User: The target is the bacterial phosphocarrier protein HPr: MSEISQTVKITYESGLHARASTEFVRLAQRFEAEIKVSRSDGIGVDGKSIIAVMTLGAQLGDEIVIETVGSDAAEALEALIQLVRLDFHGV

The starting nanobody, numbered sequentially along its chain, is: QVQLQESGGGLVQPGGSLRLSCAASGFTVSSRLMYWVRQAPEKGLEWVSTILSNRGIEYYKESVKGRFTVSRDNAKNTLYLQMNSLKPEDAAQYYCATFRITAGGELDDYRGQGTQVTVSS

Backbone model:
């Protein structure tokens, strides 16, 4: 089982709130990997829980760390990084 | 090394169709997230569409939903963008792209040289 992580900066004006968090979690749930999300100095939360992801409170300009563990960990990480880079497809 | 080469652009009338191709080498298109971006004159890069490696998941910019379809042919290691009902605002240089996460945690972005789509008025 590989464990990998990547830091990505929030560039979405609204940050990681209700709709962005929902889009993140919906994508994360498509993968078997365990997914944790944290702020750069915080404890990771379950990336498949909308409430947990919303609770991070990540705003425009903040960095988050996405960590994935499992058989599809690399694919999950890449998909989630791209989603963040695309401002959650403007949701 | 990763290389991407776009083709299939050209001049079309409004309402016309084009299919863009993106030939890949140095990696397998089915194993990677792939996406299309475009750049109109005096504008920045604009995201158009994304296809995920193994999920049957495709995302589209709102203004192209229902008109554009992203797909791939794994046997030819090629990504496609089928563009229907083209409008003057779709005219741009189109690029296919991907990225890798390096061992040092950096993101390496790759794109080809692009292919020009022109829509006559």
């Amino acid at each position: 089982m590989s464990e990998i992580s990547q830091t990505v900066k929030i560039t979405y004006e609204s940050g990681l709130h209700a709709r962005a968090s929902t889009e993140f979690v919906r994508l994360a749930q498509r993968f078997e990997a365990e997914i944790k999300v944290s702020r750069s100095d915080g404890i990771g939360v379950d990336g498949k829980s909308i409430i947990a992801v919303m609770t991070l409170g990540a705003q425009l300009g903040d960095e988050i760390v996405i960590e994935t563990v499992g058989s599809d960990a690399a694919e999950a990480l890449e998909a989630l990084i791209q989603l963040v880079r695309l401002d959650f497809h403007g949701v | 090394q990763v290389q991407l080469q776009e083709s299939g652009g050209g001049l079309v009338q409004p309402g016309g169709s084009l299919r863009l191709s993106c030939a890949a080498s140095g990696f397998t298109v089915s194993s990677r997230l792939m996406y299309w971006v475009r750049q109109a004159p005096e504008k920045g890069l604009e995201w158009v569409s994304t296809i995920l490696s193994n999920r049957g998941i495709e995302y589209y910019k709102e203004s192209v939903k229902g008109r554009f379809t992203v797909s791939r042919d794994n046997a030819k290691n090629t990504l496609y963008l089928q563009m229907n009902s083209l409008k003057p605002e779709d005219a741009a240089q189109y690029y296919c792209a991907t990225f890798r996460i390096t061992a040092g945690g950096e993101l390496d972005d790759y794109r080809g040289q692009g292919t020009q789509v022109t829509v006559s008025s």

Advisor: All structures and binding effects discussed here are computed predictions, not experimental findings.

User: In the first round, what verdict do the predictions give the nanobody replacement Y35→T?

Advisor: Unfavourable; predicted binding goes down. Y35 in CDR1 rests against target Q82, and with threonine the nanobody cannot be placed reliably on HPr. The shorter side chain probably leaves a gap. The starting design remains the template, the best design so far.

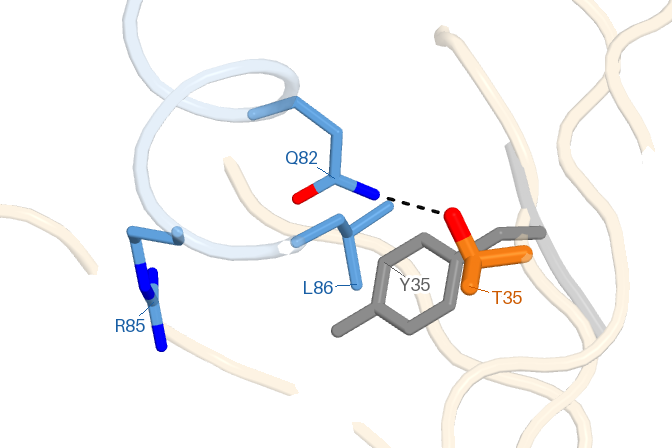
Y35→T is shown with the old side chain gray, the new one orange, and target Q82, R85 and L86 blue. Dashes in these pictures mark polar contacts in a single prediction; the description keeps to bonds found in a majority of the models.

User: What is the expected affinity change for F99→G?

Advisor: A decrease. F99 in CDR3 lies across target E78, I81 and Q82. Glycine has no side chain to cover that helical surface, which may be why no dependable complex emerges. The template stays.

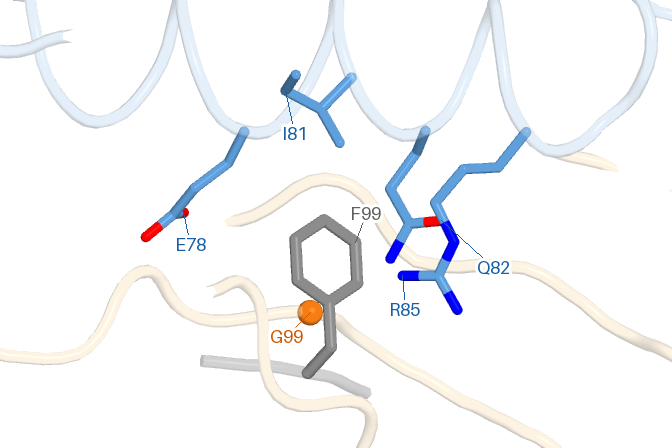
F99→G appears beside target E78, I81, Q82 and R85.

User: Is the variant with R32→S, I101→V and D109→E predicted to bind worse?

Advisor: Yes, worse, so it is dropped. In the template, R32 grazes target E78, I101 sits against target Q6 and L77, and D109 forms a salt bridge with target R85. The variant's placement is uncertain, and no single replacement can be blamed.

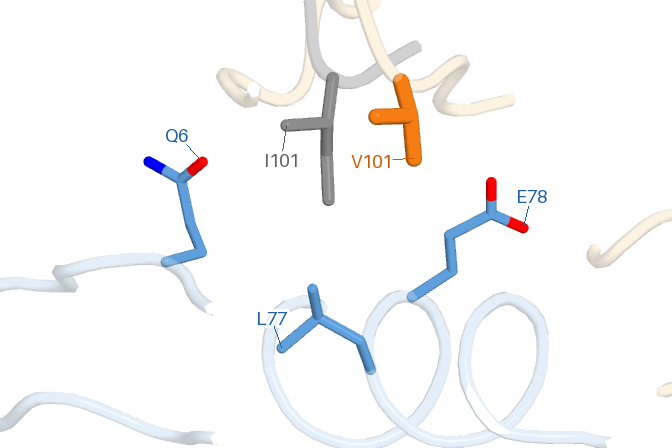
I101→V is drawn with target Q6, L77 and E78.

User: What is the verdict on Y35→T, L52→D and G105→A?

Advisor: Unfavourable; modelled binding drops, and the template stands. Beforehand, Y35 meets target Q82, L52 meets target A79, and the G105 backbone hydrogen-bonds to target Q6. No trustworthy arrangement emerges afterwards. Y35→T already loses alone, so the other replacements cannot be judged.

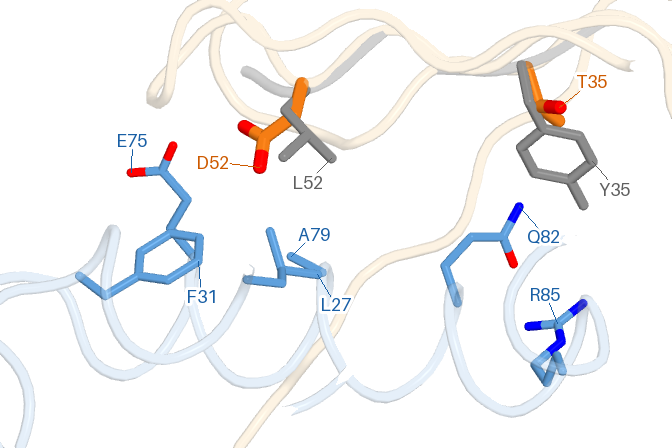
Y35→T and L52→D are overlaid on the template's pose, near target F31, A79 and Q82.

User: What affinity change is expected from Y35→Q, R55→A and D109→Y?

Advisor: A decrease, leaving the template unchanged. R55 in CDR2 engages the target's R30 backbone, F31 ring and D72 charge. The variant has no reliable pose, but alanine and tyrosine cannot preserve the salt bridges to target D72 and R85, and the ring beside target Q82 is gone too.

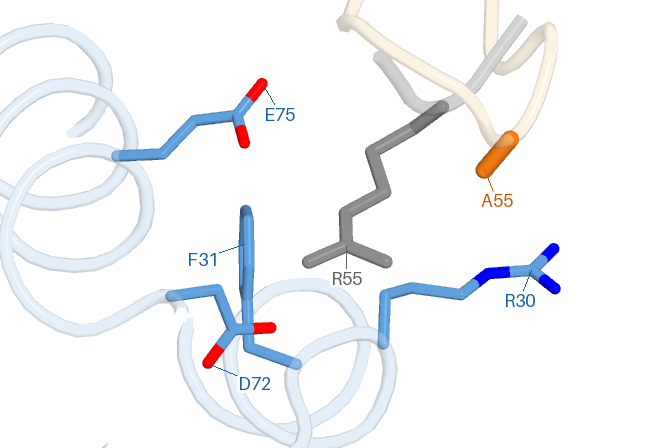
R55→A is shown with target R30, F31, D72 and E75.

User: Is the E106→H variant expected to bind worse?

Advisor: No, better, and it becomes the template. E106 in CDR3 has no lasting contact, while histidine just brushes target Q6. That explains little, though shedding a negative charge may help against this acid-rich target.

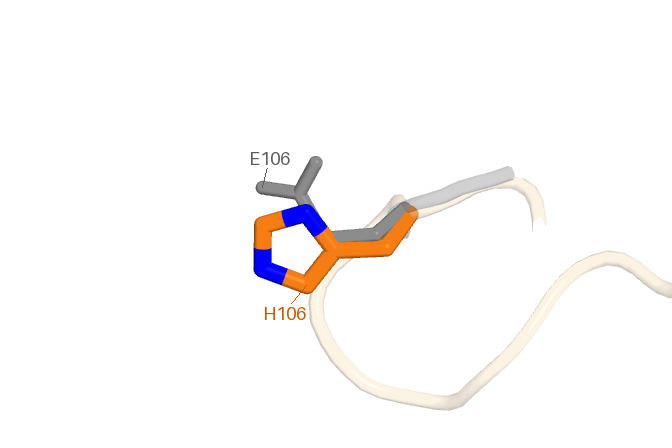
E106→H is shown with no target residue close enough to draw.

User: What verdict would you give I57→F, F99→M and D109→R?

Advisor: Unfavourable; predicted binding falls, so the template holds. F57 keeps the contact with target R30, while M99 retains target E78 and Q82 but misses I81. R109 puts a positive charge beside target R85 where a salt bridge stood, a plausible source of repulsion.

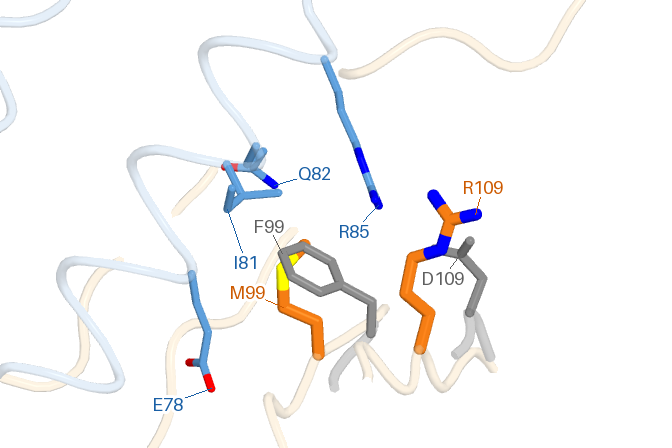
F99→M and D109→R appear with target E78, I81, Q82 and R85.

User: What is the expected affinity change for L52→I, R55→Y and F99→M?

Advisor: A large increase, and all three enter the template. I52 still meets target A79. Y55 gives up salt bridges to target D72 and E75, but lies against target R30 and F31 and hydrogen-bonds to R30 and D72. Flexible M99 keeps phenylalanine's partners and adds target R85. Better packing may be responsible, though no replacement is isolated.

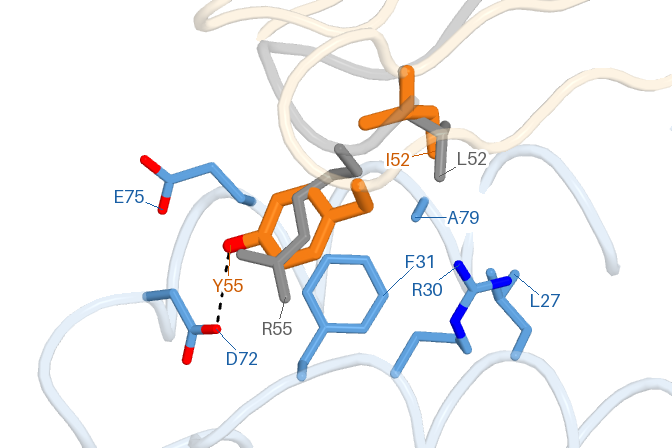
R55→Y and L52→I are drawn near target R30, F31, D72 and A79.

User: Are N54→R, G104→S and H106→Q predicted to make binding worse?

Advisor: No, it stays about equal, and the template is kept. R54 gains a salt bridge to target E75, position 104 stays unengaged, and Q106 loses histidine's faint touch on target Q6. The new charge pair brings no net gain in this combination.

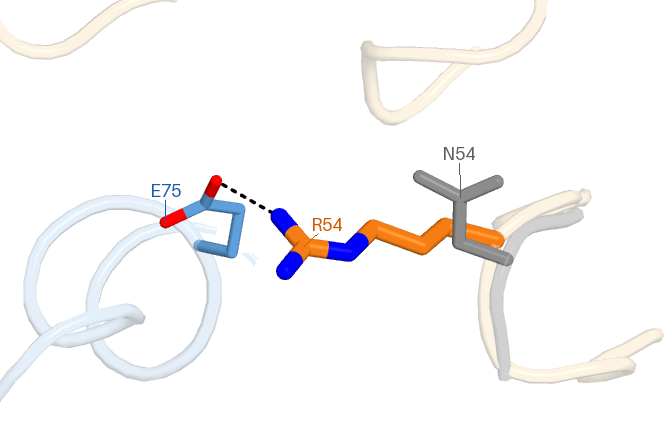
N54→R is shown beside target E75.

User: What is the verdict on Y35→H, Y59→H and D109→Y?

Advisor: Strongly unfavourable; computed binding falls sharply. In the template, which stays, Y35 skims target Q82 and R85, Y59 leans on target H89, and D109 pairs with target R85. The variant cannot be positioned with confidence, perhaps because it combines smaller rings with a missing salt bridge.

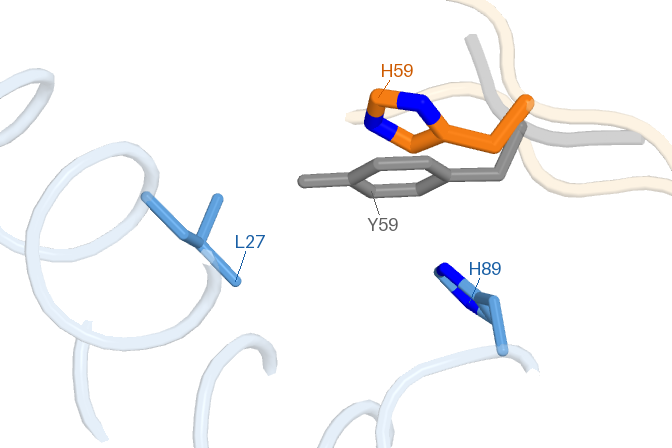
Y59→H is overlaid on the template's pose beside target L27 and H89.

User: How is affinity expected to change with Y55→I, M99→R and L107→Q?

Advisor: It decreases greatly, so none is kept. I55 lacks tyrosine's hydrogen bond to target D72, and Q107 trades packing against target Q6 and I81 for hydrogen bonds to Q6 and R85. R99 replaces methionine's broad packing with a positive charge near target R85, possibly explaining why binder D109 loses its salt bridge.

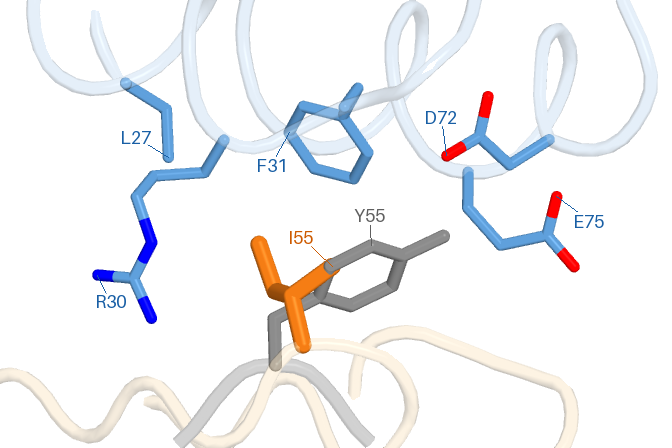
Y55→I appears with target R30, F31 and D72.

User: Is the variant with T102→S, H106→Q and D108→L predicted to bind worse?

Advisor: No, better, making it the new template. Binder positions 102 and 108 make no persistent contact before or after, and 106 only grazes target Q6 either way. The contacts do not explain this gain.

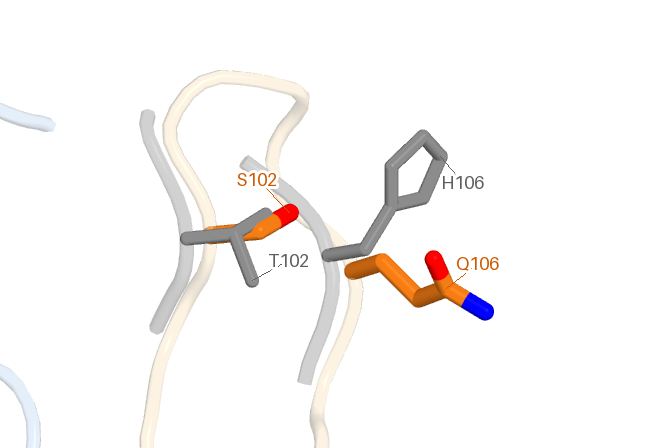
H106→Q and T102→S are shown with no target residue near enough to draw.

User: What verdict would you give G56→A, Y59→R and G105→D?

Advisor: Very unfavourable; predicted binding drops steeply, and the template remains. R59 keeps target H89 and adds a salt bridge to target E23. However, the backbone hydrogen bonds from G56 to target R30 and from G105 to target Q6 disappear. These loops may need glycine's freedom to bend.

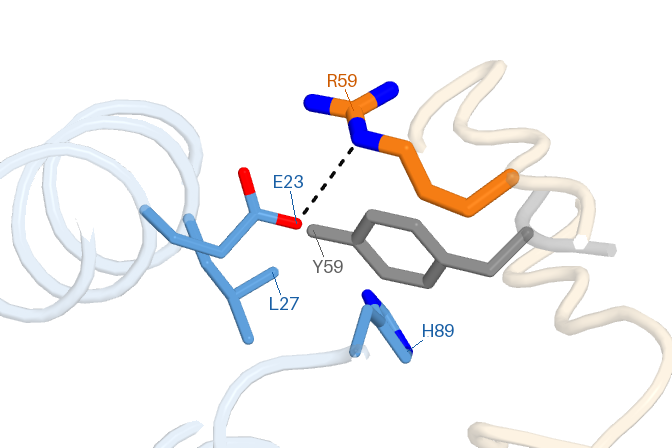
Y59→R is drawn with target E23, L27 and H89.

User: What is the expected affinity change for R32→K, L33→I and L107→A?

Advisor: A large decrease, so nothing carries forward. K32 turns a glancing contact with target E78 into a salt bridge, but I33 loses target A79 and A107 no longer reaches target I81. The lost hydrophobic packing may outweigh the new charge pair.

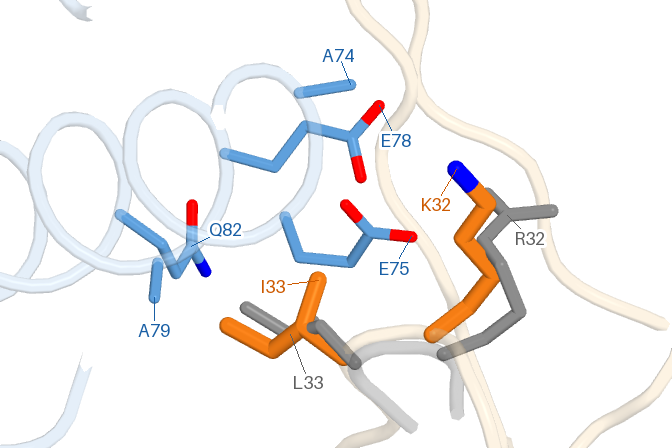
L33→I and R32→K appear near target E78, A79 and Q82.

User: Are Y35→R, Y59→E and I101→L expected to make binding worse?

Advisor: Yes, far worse, and the template stands. R35 replaces light contacts with a hydrogen bond to target Q82 and packing against L86. E59 leaves target H89 and pairs with target R26, but nears target E23, which may repel it. L101 keeps isoleucine's contacts, although binder M99 loses target E78.

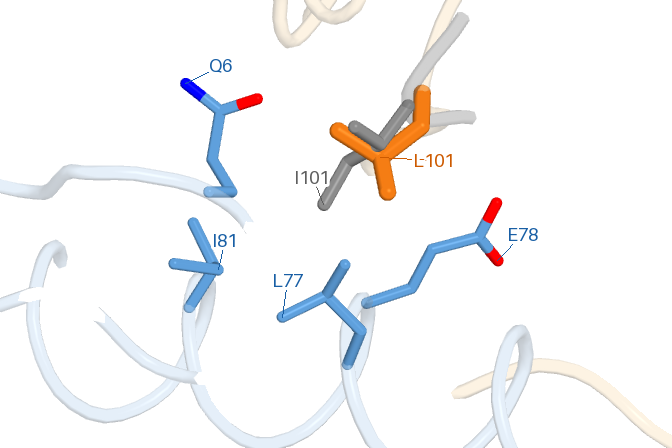
I101→L is shown with target Q6, L77, E78 and I81.

User: What is the verdict on the round with I57→F, Y59→N and M99→D?

Advisor: Highly unfavourable; modelled binding is much weaker, so the template is retained. There, I57 covers target L27, R30 and F31, Y59 meets target H89, and M99 spans target E78, I81, Q82 and R85. The variant finds no convincing pose. Aspartate plausibly fits poorly beside acidic E78 and nonpolar I81.

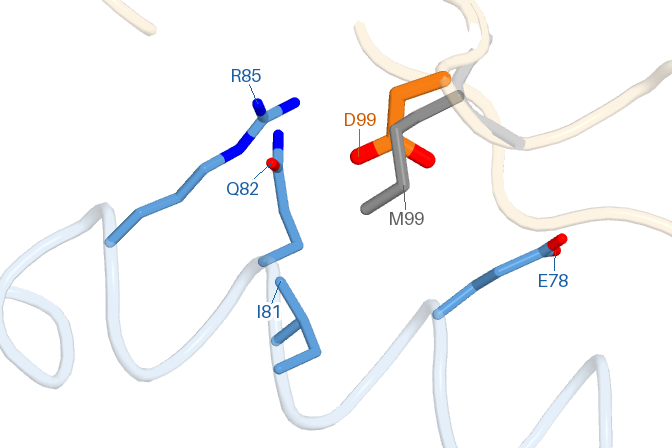
M99→D is overlaid on the template's pose beside target E78, I81, Q82 and R85.

User: What affinity change is expected from R32→S, S53→P and N54→R?

Advisor: An increase, and all three join the template. S32 gives up a marginal contact with target E78. At two previously unengaged positions, P53 brushes target E75, while R54 lies along target D72 and forms a salt bridge with E75. That bridge also appears in the earlier neutral round, so the surrounding replacements probably matter.

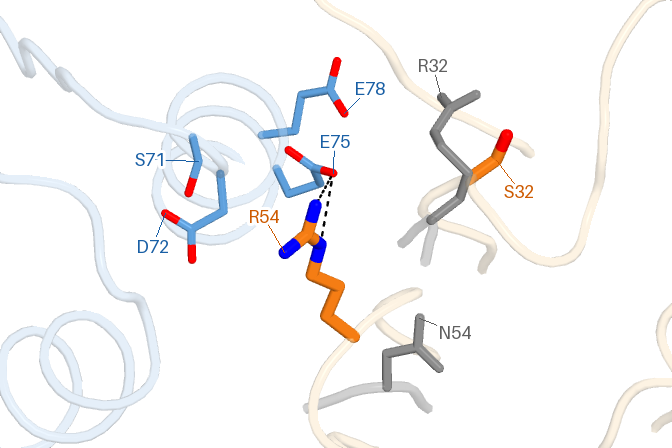
N54→R and R32→S are drawn with target S71, D72, E75 and E78.

User: Which design is best overall?

Advisor: This latest template, predicted to bind far better than the start and with a confidently modelled interface: QVQLQESGGGLVQPGGSLRLSCAASGFTVSSSLMYWVRQAPEKGLEWVSTIIPRYGIEYYKESVKGRFTVSRDNAKNTLYLQMNSLKPEDAAQYYCATMRISAGGQLLDYRGQGTQVTVSS

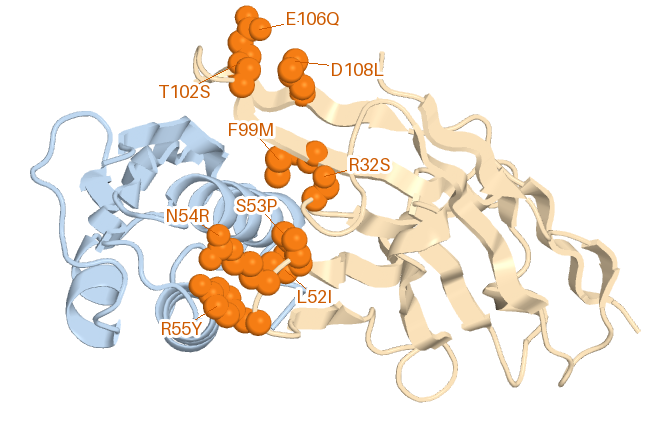
The whole final complex shows HPr in pale blue and the nanobody in pale orange, with side chains that differ from the start as orange spheres.

User: What does this target want from a binder?

Advisor: The predictions favour nonpolar side chains along the target helix from L77 to L86, supplied by binder L33, W47, I52, M99 and I101. On the neighbouring patch, binder Y55, I57 and Y59 cover target L27, R30, F31 and H89, with Y55 also hydrogen-bonding to target D72. Complementary charges complete the interface: binder D109 with target R85, and binder R54 with target E75.

They also favour keeping binder Y35 and a sizeable hydrophobic residue at 99, since Y35→T and F99→G each lose alone. Evidence from combined replacements is less certain, but argues against charges at binder 59 or 99, removing D109, swapping out L107, or replacing G56 and G105. Avoid buying a new salt bridge at the cost of packing or backbone hydrogen bonds.